# Side-chain swaps in a minibinder for an EF-hand protein

The target, an EF-hand domain-containing protein from Euteleostomi (possibly a single domain of it): MSSVNRKLIQALAETISKQVKHFNKTEVECLIRGFNYLVEQNISKNTAGGLDRGRFRSILHDMFGMTDYMIMDGVFRTFDKDNDGSVSVKEWIEGLSVFLRGTLEEKIKCKLSTLLPDSYT

The starting minibinder, 67 residues long: QLSSSFLSPRARYILLTLRVLDMIAAAIELYIELARKARERGDDDDDERADEDTGRALVYAFRAVRQ

Folding the sequences together gives this model.
Amino acid sequence: MSSVNRKLIQALAETISKQVKHFNKTEVECLIRGFNYLVEQNISKNTAGGLDRGRFRSILHDMFGMTDYMIMDGVFRTFDKDNDGSVSVKEWIEGLSVFLRGTLEEKIKCKLSTLLPDSYT
Amino acid sequence: QLSSSFLSPRARYILLTLRVLDMIAAAIELYIELARKARERGDDDDDERADEDTGRALVYAFRAVRQ
């Protein structure tokens, strides 16, 4: 039983492309396929699987050679906007939309959400 | 005793975090372009082969930007 996700990906891409300003449907399909690949490199879940913090750290470690988990967590928090501990495909694509194609104002707002509230002295 | 590079370890963390976000963005842009070019050529329309090729392109893009 192979999973045939083409119809599901097209329907999800239609929905997400209407909610995200900077990607068309074709680009969103591409991003959904990439996200599904990242999720399936670990344990697959039968529904709305997402990238939890541990899997996100593993991706950053394997792909970029990162070893500092505080930095990895800062990146994770940028995507996990509803703070539920998991990056959904919509959160992933929306964050990428801002970073790749966002206006200066959108990029500043997103980058500020990455900054930890800390004293600077 | 102190140069400006030691004033704020938290500032280093923030700048490195932002740099990683830029690297992710660059990798994803490259991945989108690779997938677009493959579709324009019609090289792989098979569903299951396209999924594997997508994964390889994504990994390639991430590792290419790491340099």

The site is mostly helical. Binder helix 1 lies along a nonpolar stretch that includes target I71, V75, F99 and L100, while helix 2 runs from target R6 and R33 to M63 and F64. Every structure and binding outcome here is predicted, and none is measured. Each variant is built from the best design so far, called the template, and compared with it.

## The helix pair and its connecting loop

A colleague thinks the variant with I32→L, D45→F and D51→R binds more poorly than the starting design. Is that so?

Result: No, it is predicted to bind more strongly, and it becomes the template. In helix 1, L32 keeps isoleucine's contact with target L31 and trades target F23 for E27. Loop position 45 has no lasting contact before or after. In helix 2, D51's salt bridge to target R33 gives way to an arginine that just reaches the oppositely charged target E40. The gain cannot be assigned to any one swap.

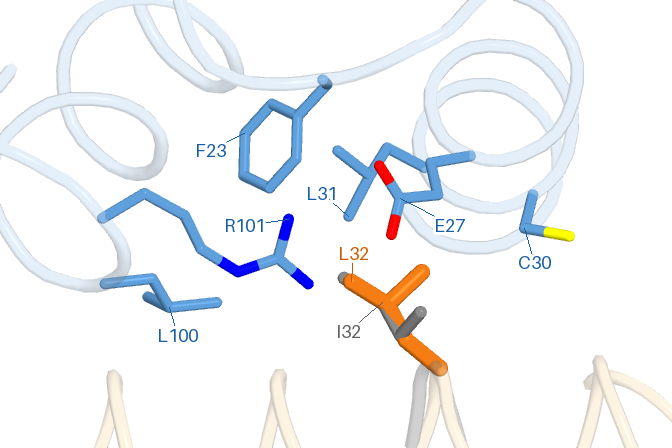
I32→L, with the old side chain gray, the new one orange, and target residues including F23, E27 and L31 blue. These views use one predicted model apiece and draw its polar contacts as dashes; the discussion ignores those that don't recur across predictions.

Plainly, do T17→H and Y31→L help or harm binding?

Result: They harm predicted binding. In helix 1, H17 rests on target G74 and V75, as threonine does. Binder L31 still meets target C30 but lacks the hydroxyl with which tyrosine hydrogen-bonds to the backbone of target C30 and G34, a plausible cost. Binder Y13 also loses its hydrogen bond to target R77.

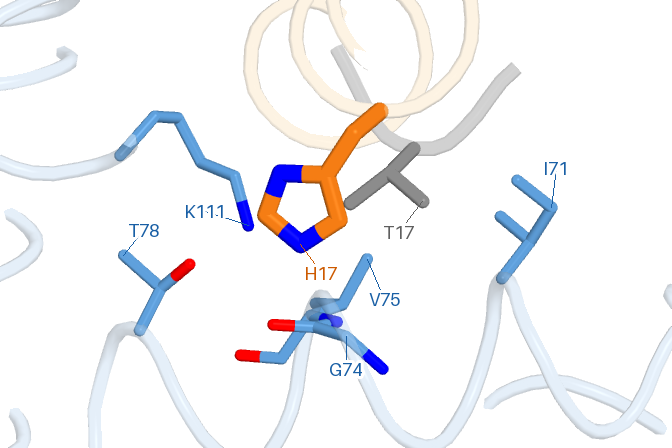
T17→H beside target I71, G74, V75 and T78.

I need a binder at least as good as the template. Does the variant with E29→K, L58→A and R66→F clear that bar?

Result: No, the prediction falls short. In helix 1, K29 stays against target L100, but reversing the charge removes the salt bridge to target R101. In helix 2, the small A58 touches target F64 in place of G34, Y37 and L38, while F66 loses arginine's contact with target F64. Any of these losses could matter.

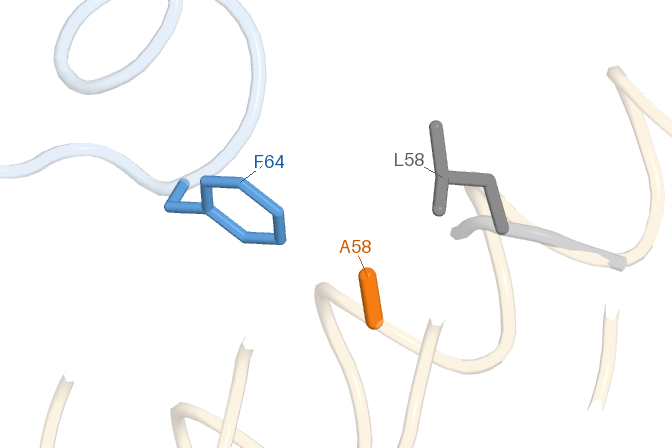
L58→A near target F64, with the old binder superimposed on the new pose.

## The nonpolar surface and its polar rim

Is my colleague justified in expecting weaker binding from L18→Y with F62→D?

Result: Yes, computed binding is far weaker. Y18 in helix 1 keeps target K111 but lets go of L115. In helix 2, the F62 ring lies on target M63 and F64, whereas aspartate finds no stable partner. A charge probably suits this greasy patch poorly, though the tyrosine may share the blame.

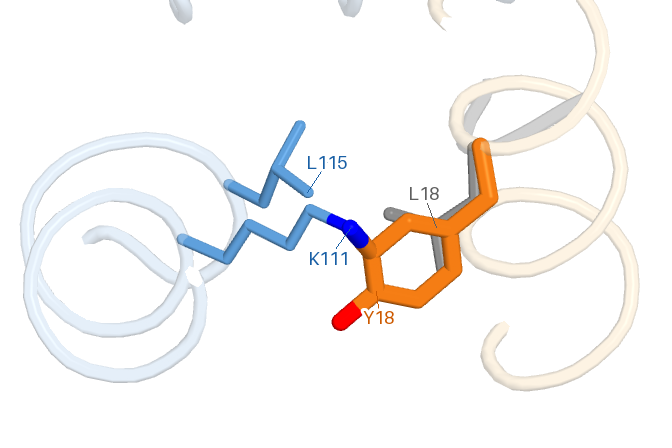
L18→Y beside target K111 and L115.

Are R39→H and R51→M a help or a hindrance?

Result: A hindrance, by prediction. Late in helix 1, the shorter H39 loses arginine's contact with target T26. M51 settles on target Y37 but has no charge to offer target E40. These changes seem to outweigh a new salt bridge between binder R36 and target E27.

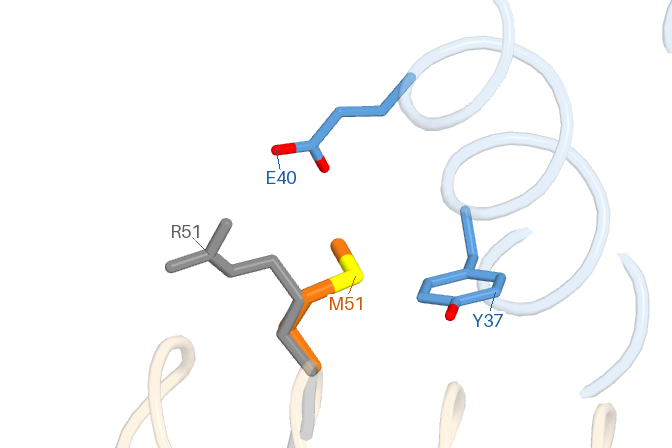
R51→M near target Y37 and E40.

Does the variant with M23→Y and R39→Q at least equal the template?

Result: Yes, modelled binding is about the same, though the swaps are not kept. Y23 in helix 1 covers target F64 as methionine does. Q39 only grazes target T26 and E29, which suggests that arginine's firmer contact with target T26 is dispensable.

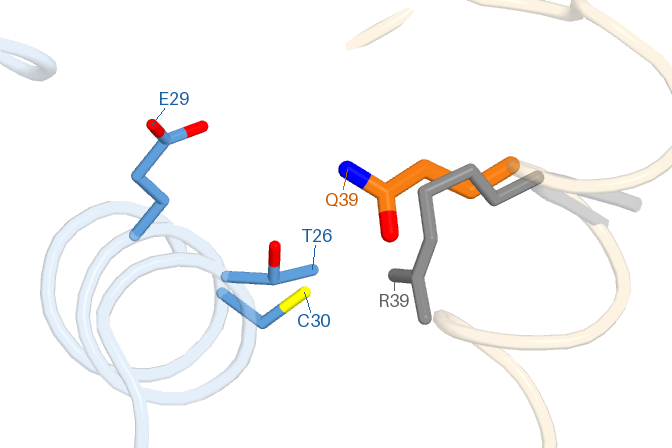
R39→Q near target T26, E29 and C30.

My colleague suspects that I24→S with Y31→W weakens binding. Do you agree?

Result: Yes, the prediction is far worse. In the template, binder I24 touches target F64, and Y31 hydrogen-bonds to the target backbone. The variant cannot be placed reliably, so its contacts are unknown. Serine may leave a gap in nonpolar packing, and tryptophan is bulkier than tyrosine and lacks its hydroxyl.

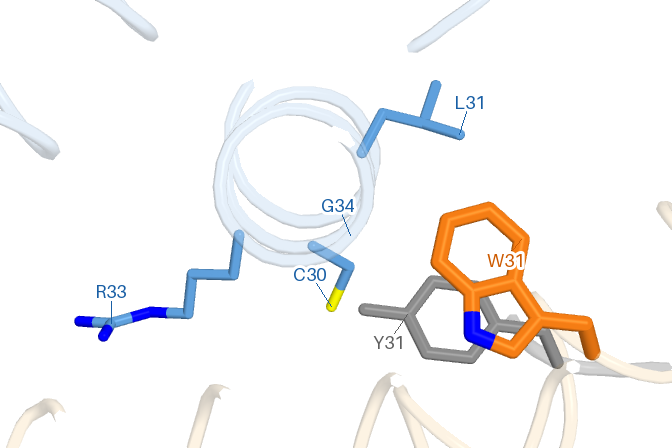
Y31→W with target C30, L31, R33 and G34.

Which way do R39→H and D47→E move binding?

Result: Sharply down, as computed. H39 again loses target T26. In helix 2, D47 touches target S2 and pairs with R6, while the longer E47 pairs with target R33 instead. Binder M23 also leaves target F64, and Y31 loses its hydrogen bond to target C30, suggesting a wider shift that cannot be pinned on either swap.

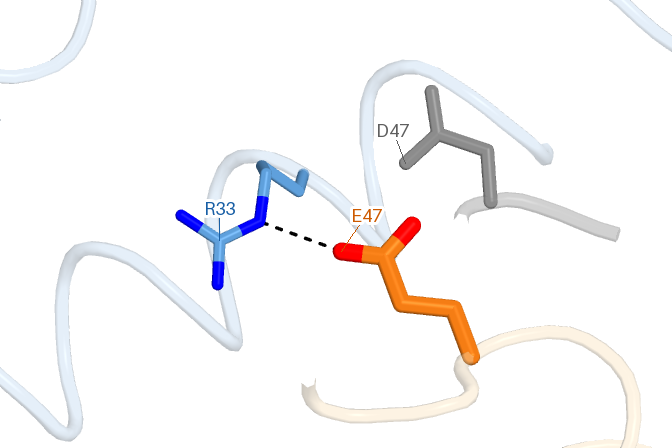
D47→E near target R33, with the old binder superimposed on the new pose.

## Around target K111, C30 and F64

Does the variant with L18→S and D43→P meet the template's standard?

Result: Yes, it is predicted to surpass it, and it becomes the template. Leucine leans on target K111 and L115, whereas serine touches K111 and hydrogen-bonds to it. A small polar group may suit this spot beside a lysine. Loop position 43 makes no steady contact either way, but proline could contribute by stiffening the loop.

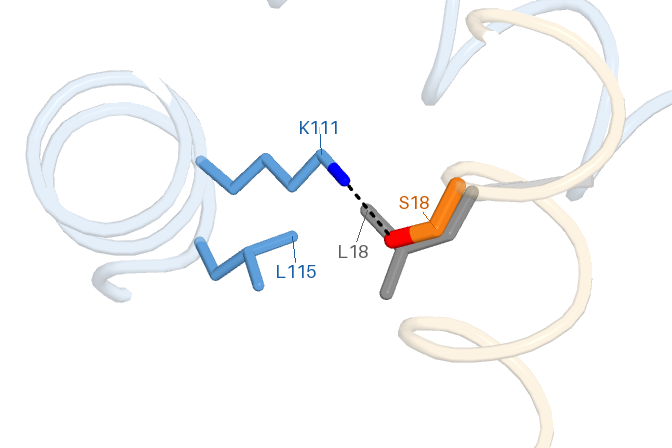
L18→S beside target K111 and L115.

Is it true, as a colleague argues, that L32→H with G55→E binds less well?

Result: Yes, far less well in the prediction, which yields no trustworthy placement. In the template, binder L32 sits against target E27 and L31, and G55 in helix 2 skims target Y37. Polar histidine may suit the leucine's position poorly, or glutamate may crowd the space glycine leaves, but there are no reliable contacts to confirm either idea.

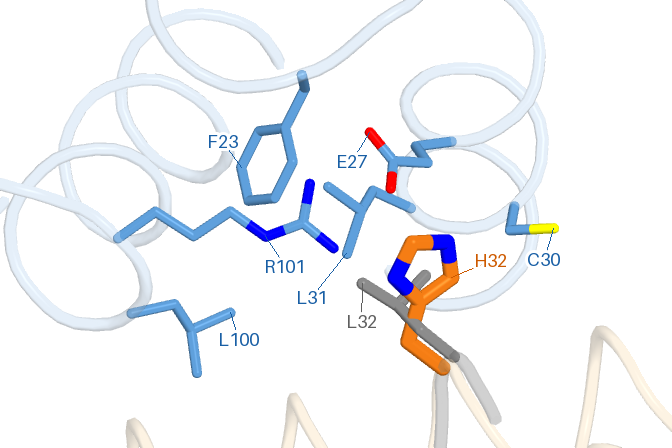
L32→H among target F23, E27, L31 and L100.

Does binding gain or lose from Y31→S with D47→E?

Result: Predicted binding loses heavily. Serine gives up tyrosine's packing and backbone hydrogen bond at target C30. E47 reaches target R6 and forms a salt bridge with R33, where this template's aspartate only brushes target S2 and S3. Since position 47 gains contacts, the missing tyrosine is the likelier cause.

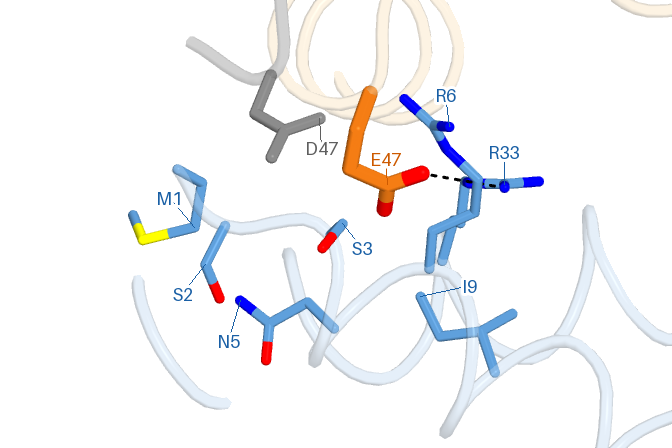
D47→E near target S2, S3, R6 and R33.

Is the variant with V59→P, V65→A and R66→A as good as the template?

Result: No, it is expected to bind more weakly. In helix 2, P59 sits more closely on target Y37 and M63 than valine does, A65 loses a faint contact with target F64, and A66 still meets that ring. Binder R51 loses a salt bridge to target E40 and approaches the like-charged target R6. Proline, lacking a backbone NH, may distort the helix.

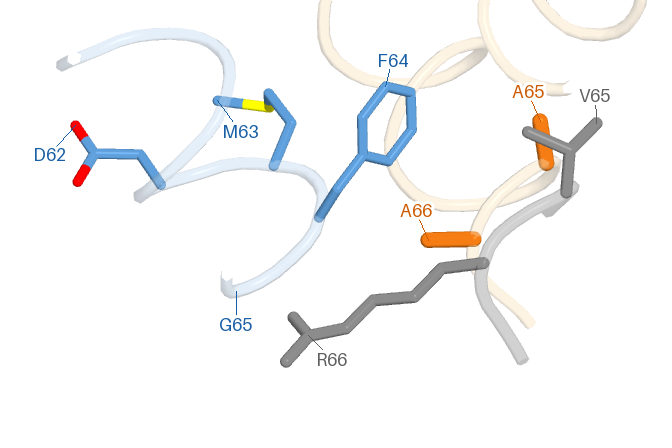
R66→A and V65→A near target D62, M63 and F64.

## Helix 1 and the target's N-terminal end

My colleague expects R10→V with L21→I to bind more poorly. What is your opinion?

Result: Predicted binding is comparable, and the template stays. V10 loses arginine's hydrogen bond to the target L115 backbone and only brushes L116. I21 keeps target V75, T78 and F99, exchanging F79 for K111. This nonpolar patch appears to accept either branched side chain.

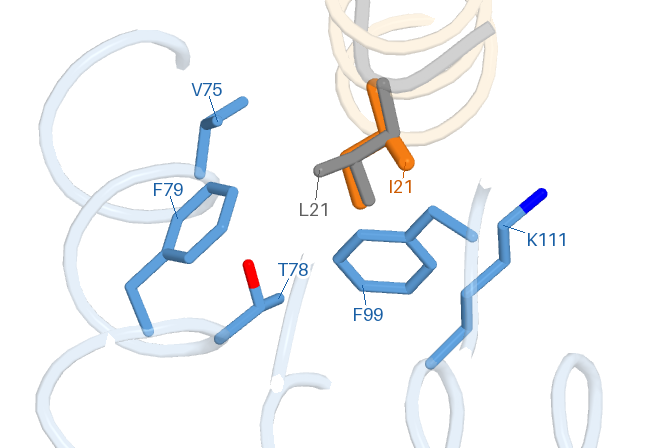
L21→I among target V75, T78, F79, F99 and K111.

Do I14→M and E29→L strengthen or weaken binding?

Result: They weaken it in the model. M14 touches target L115 as isoleucine does. L29 keeps target L100 but cannot pair with R101. The lost salt bridge is the likelier cause, as it also disappears in the E29→K variant, though neither swap is tested alone.

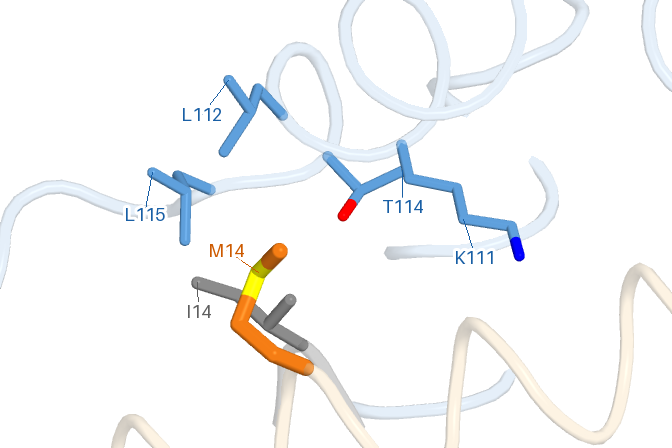
I14→M near target K111, T114 and L115.

If the template is my minimum, does the variant with D47→E and R66→A qualify?

Result: Yes, its computed binding is stronger, and it becomes the template. Where aspartate only skims target S2 and S3, glutamate rests on target S2 and R6 and forms salt bridges with R6 and R33. A66 keeps the contact with target F64. Glutamate's reach plausibly helps, but both swaps also occur in poorer variants, so the accompanying changes seem to matter.

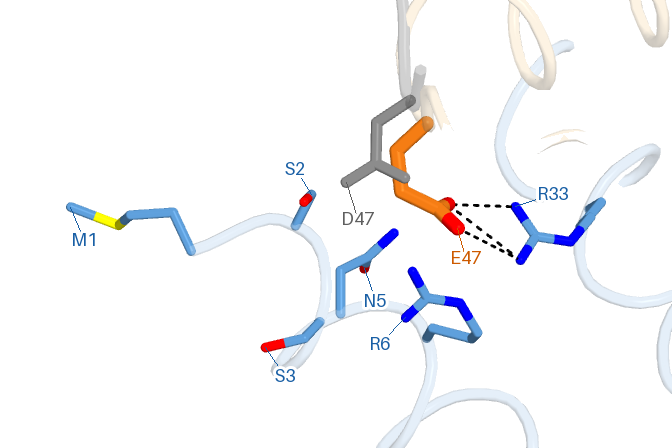
D47→E with target S2, S3, R6 and R33.

Would you side with a colleague who expects L21→Y with E47→M to lower affinity?

Result: Yes, predicted affinity drops. Y21 gains a hydrogen bond to target T78 but loses F79, and binder T17 and S18 lose packing nearby, perhaps displaced by the ring. Uncharged M47 touches target M1 and R6 but forfeits the salt bridges to R6 and R33.

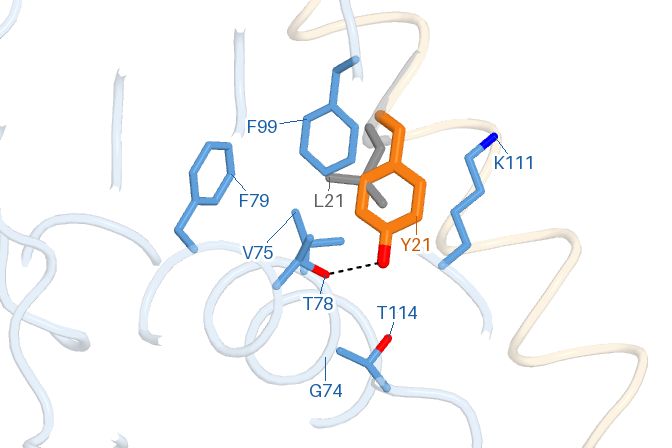
L21→Y among target V75, T78, F79 and F99.

In short, do R10→E and F45→K help or harm?

Result: Neither, really, according to the prediction, so the template stands. E10 gives up a glancing contact with target L116. In the loop, K45 makes a backbone hydrogen bond with target R6, which phenylalanine only brushes. Both positions appear peripheral.

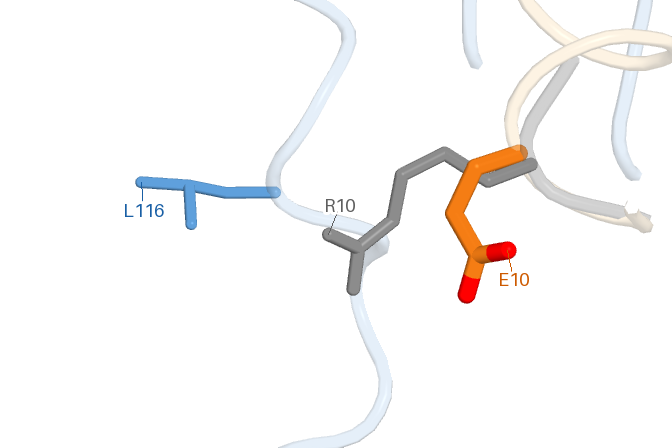
R10→E near target L116.

## The whole interface

The best design carries L18→S, I32→L, D43→P, D45→F, D47→E, D51→R and R66→A. It is predicted to bind far better than the start, with a confidently modelled interface.

Its sequence: QLSSSFLSPRARYILLTSRVLDMIAAAIELYLELARKARERGPDFDEERAREDTGRALVYAFRAVAQ

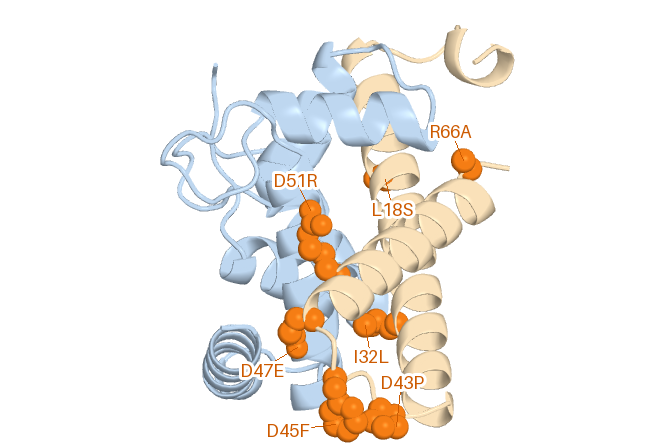
The final complex, with the target pale blue, the binder pale orange, and side chains that differ from the start as orange spheres.

What does this target want from a binder? Because the swaps come in groups, each preference is an inference. The predictions favor a nonpolar face on helix 1, with binder V20, L21, I24, A25 and I28 along target L60, V75, F99 and L100, and leucine or isoleucine at 21. They also favor binder L32 on target L31 and, on helix 2, L58 on target G34 and L38 and F62 on target M63 and F64.

Around that core, they favor tyrosine at binder position 31 for the target C30 backbone, glutamate at 29 for target R101, glutamate at 47 for target R6 and R33, arginine at 51 for target E40, and serine at 18 beside target K111. Binder positions 10, 23 and 45 appear more forgiving. The predictions argue against replacing Y31, removing the acid at 29 or 47, putting polar or charged side chains at 24, 32 or 62, and placing proline within helix 2.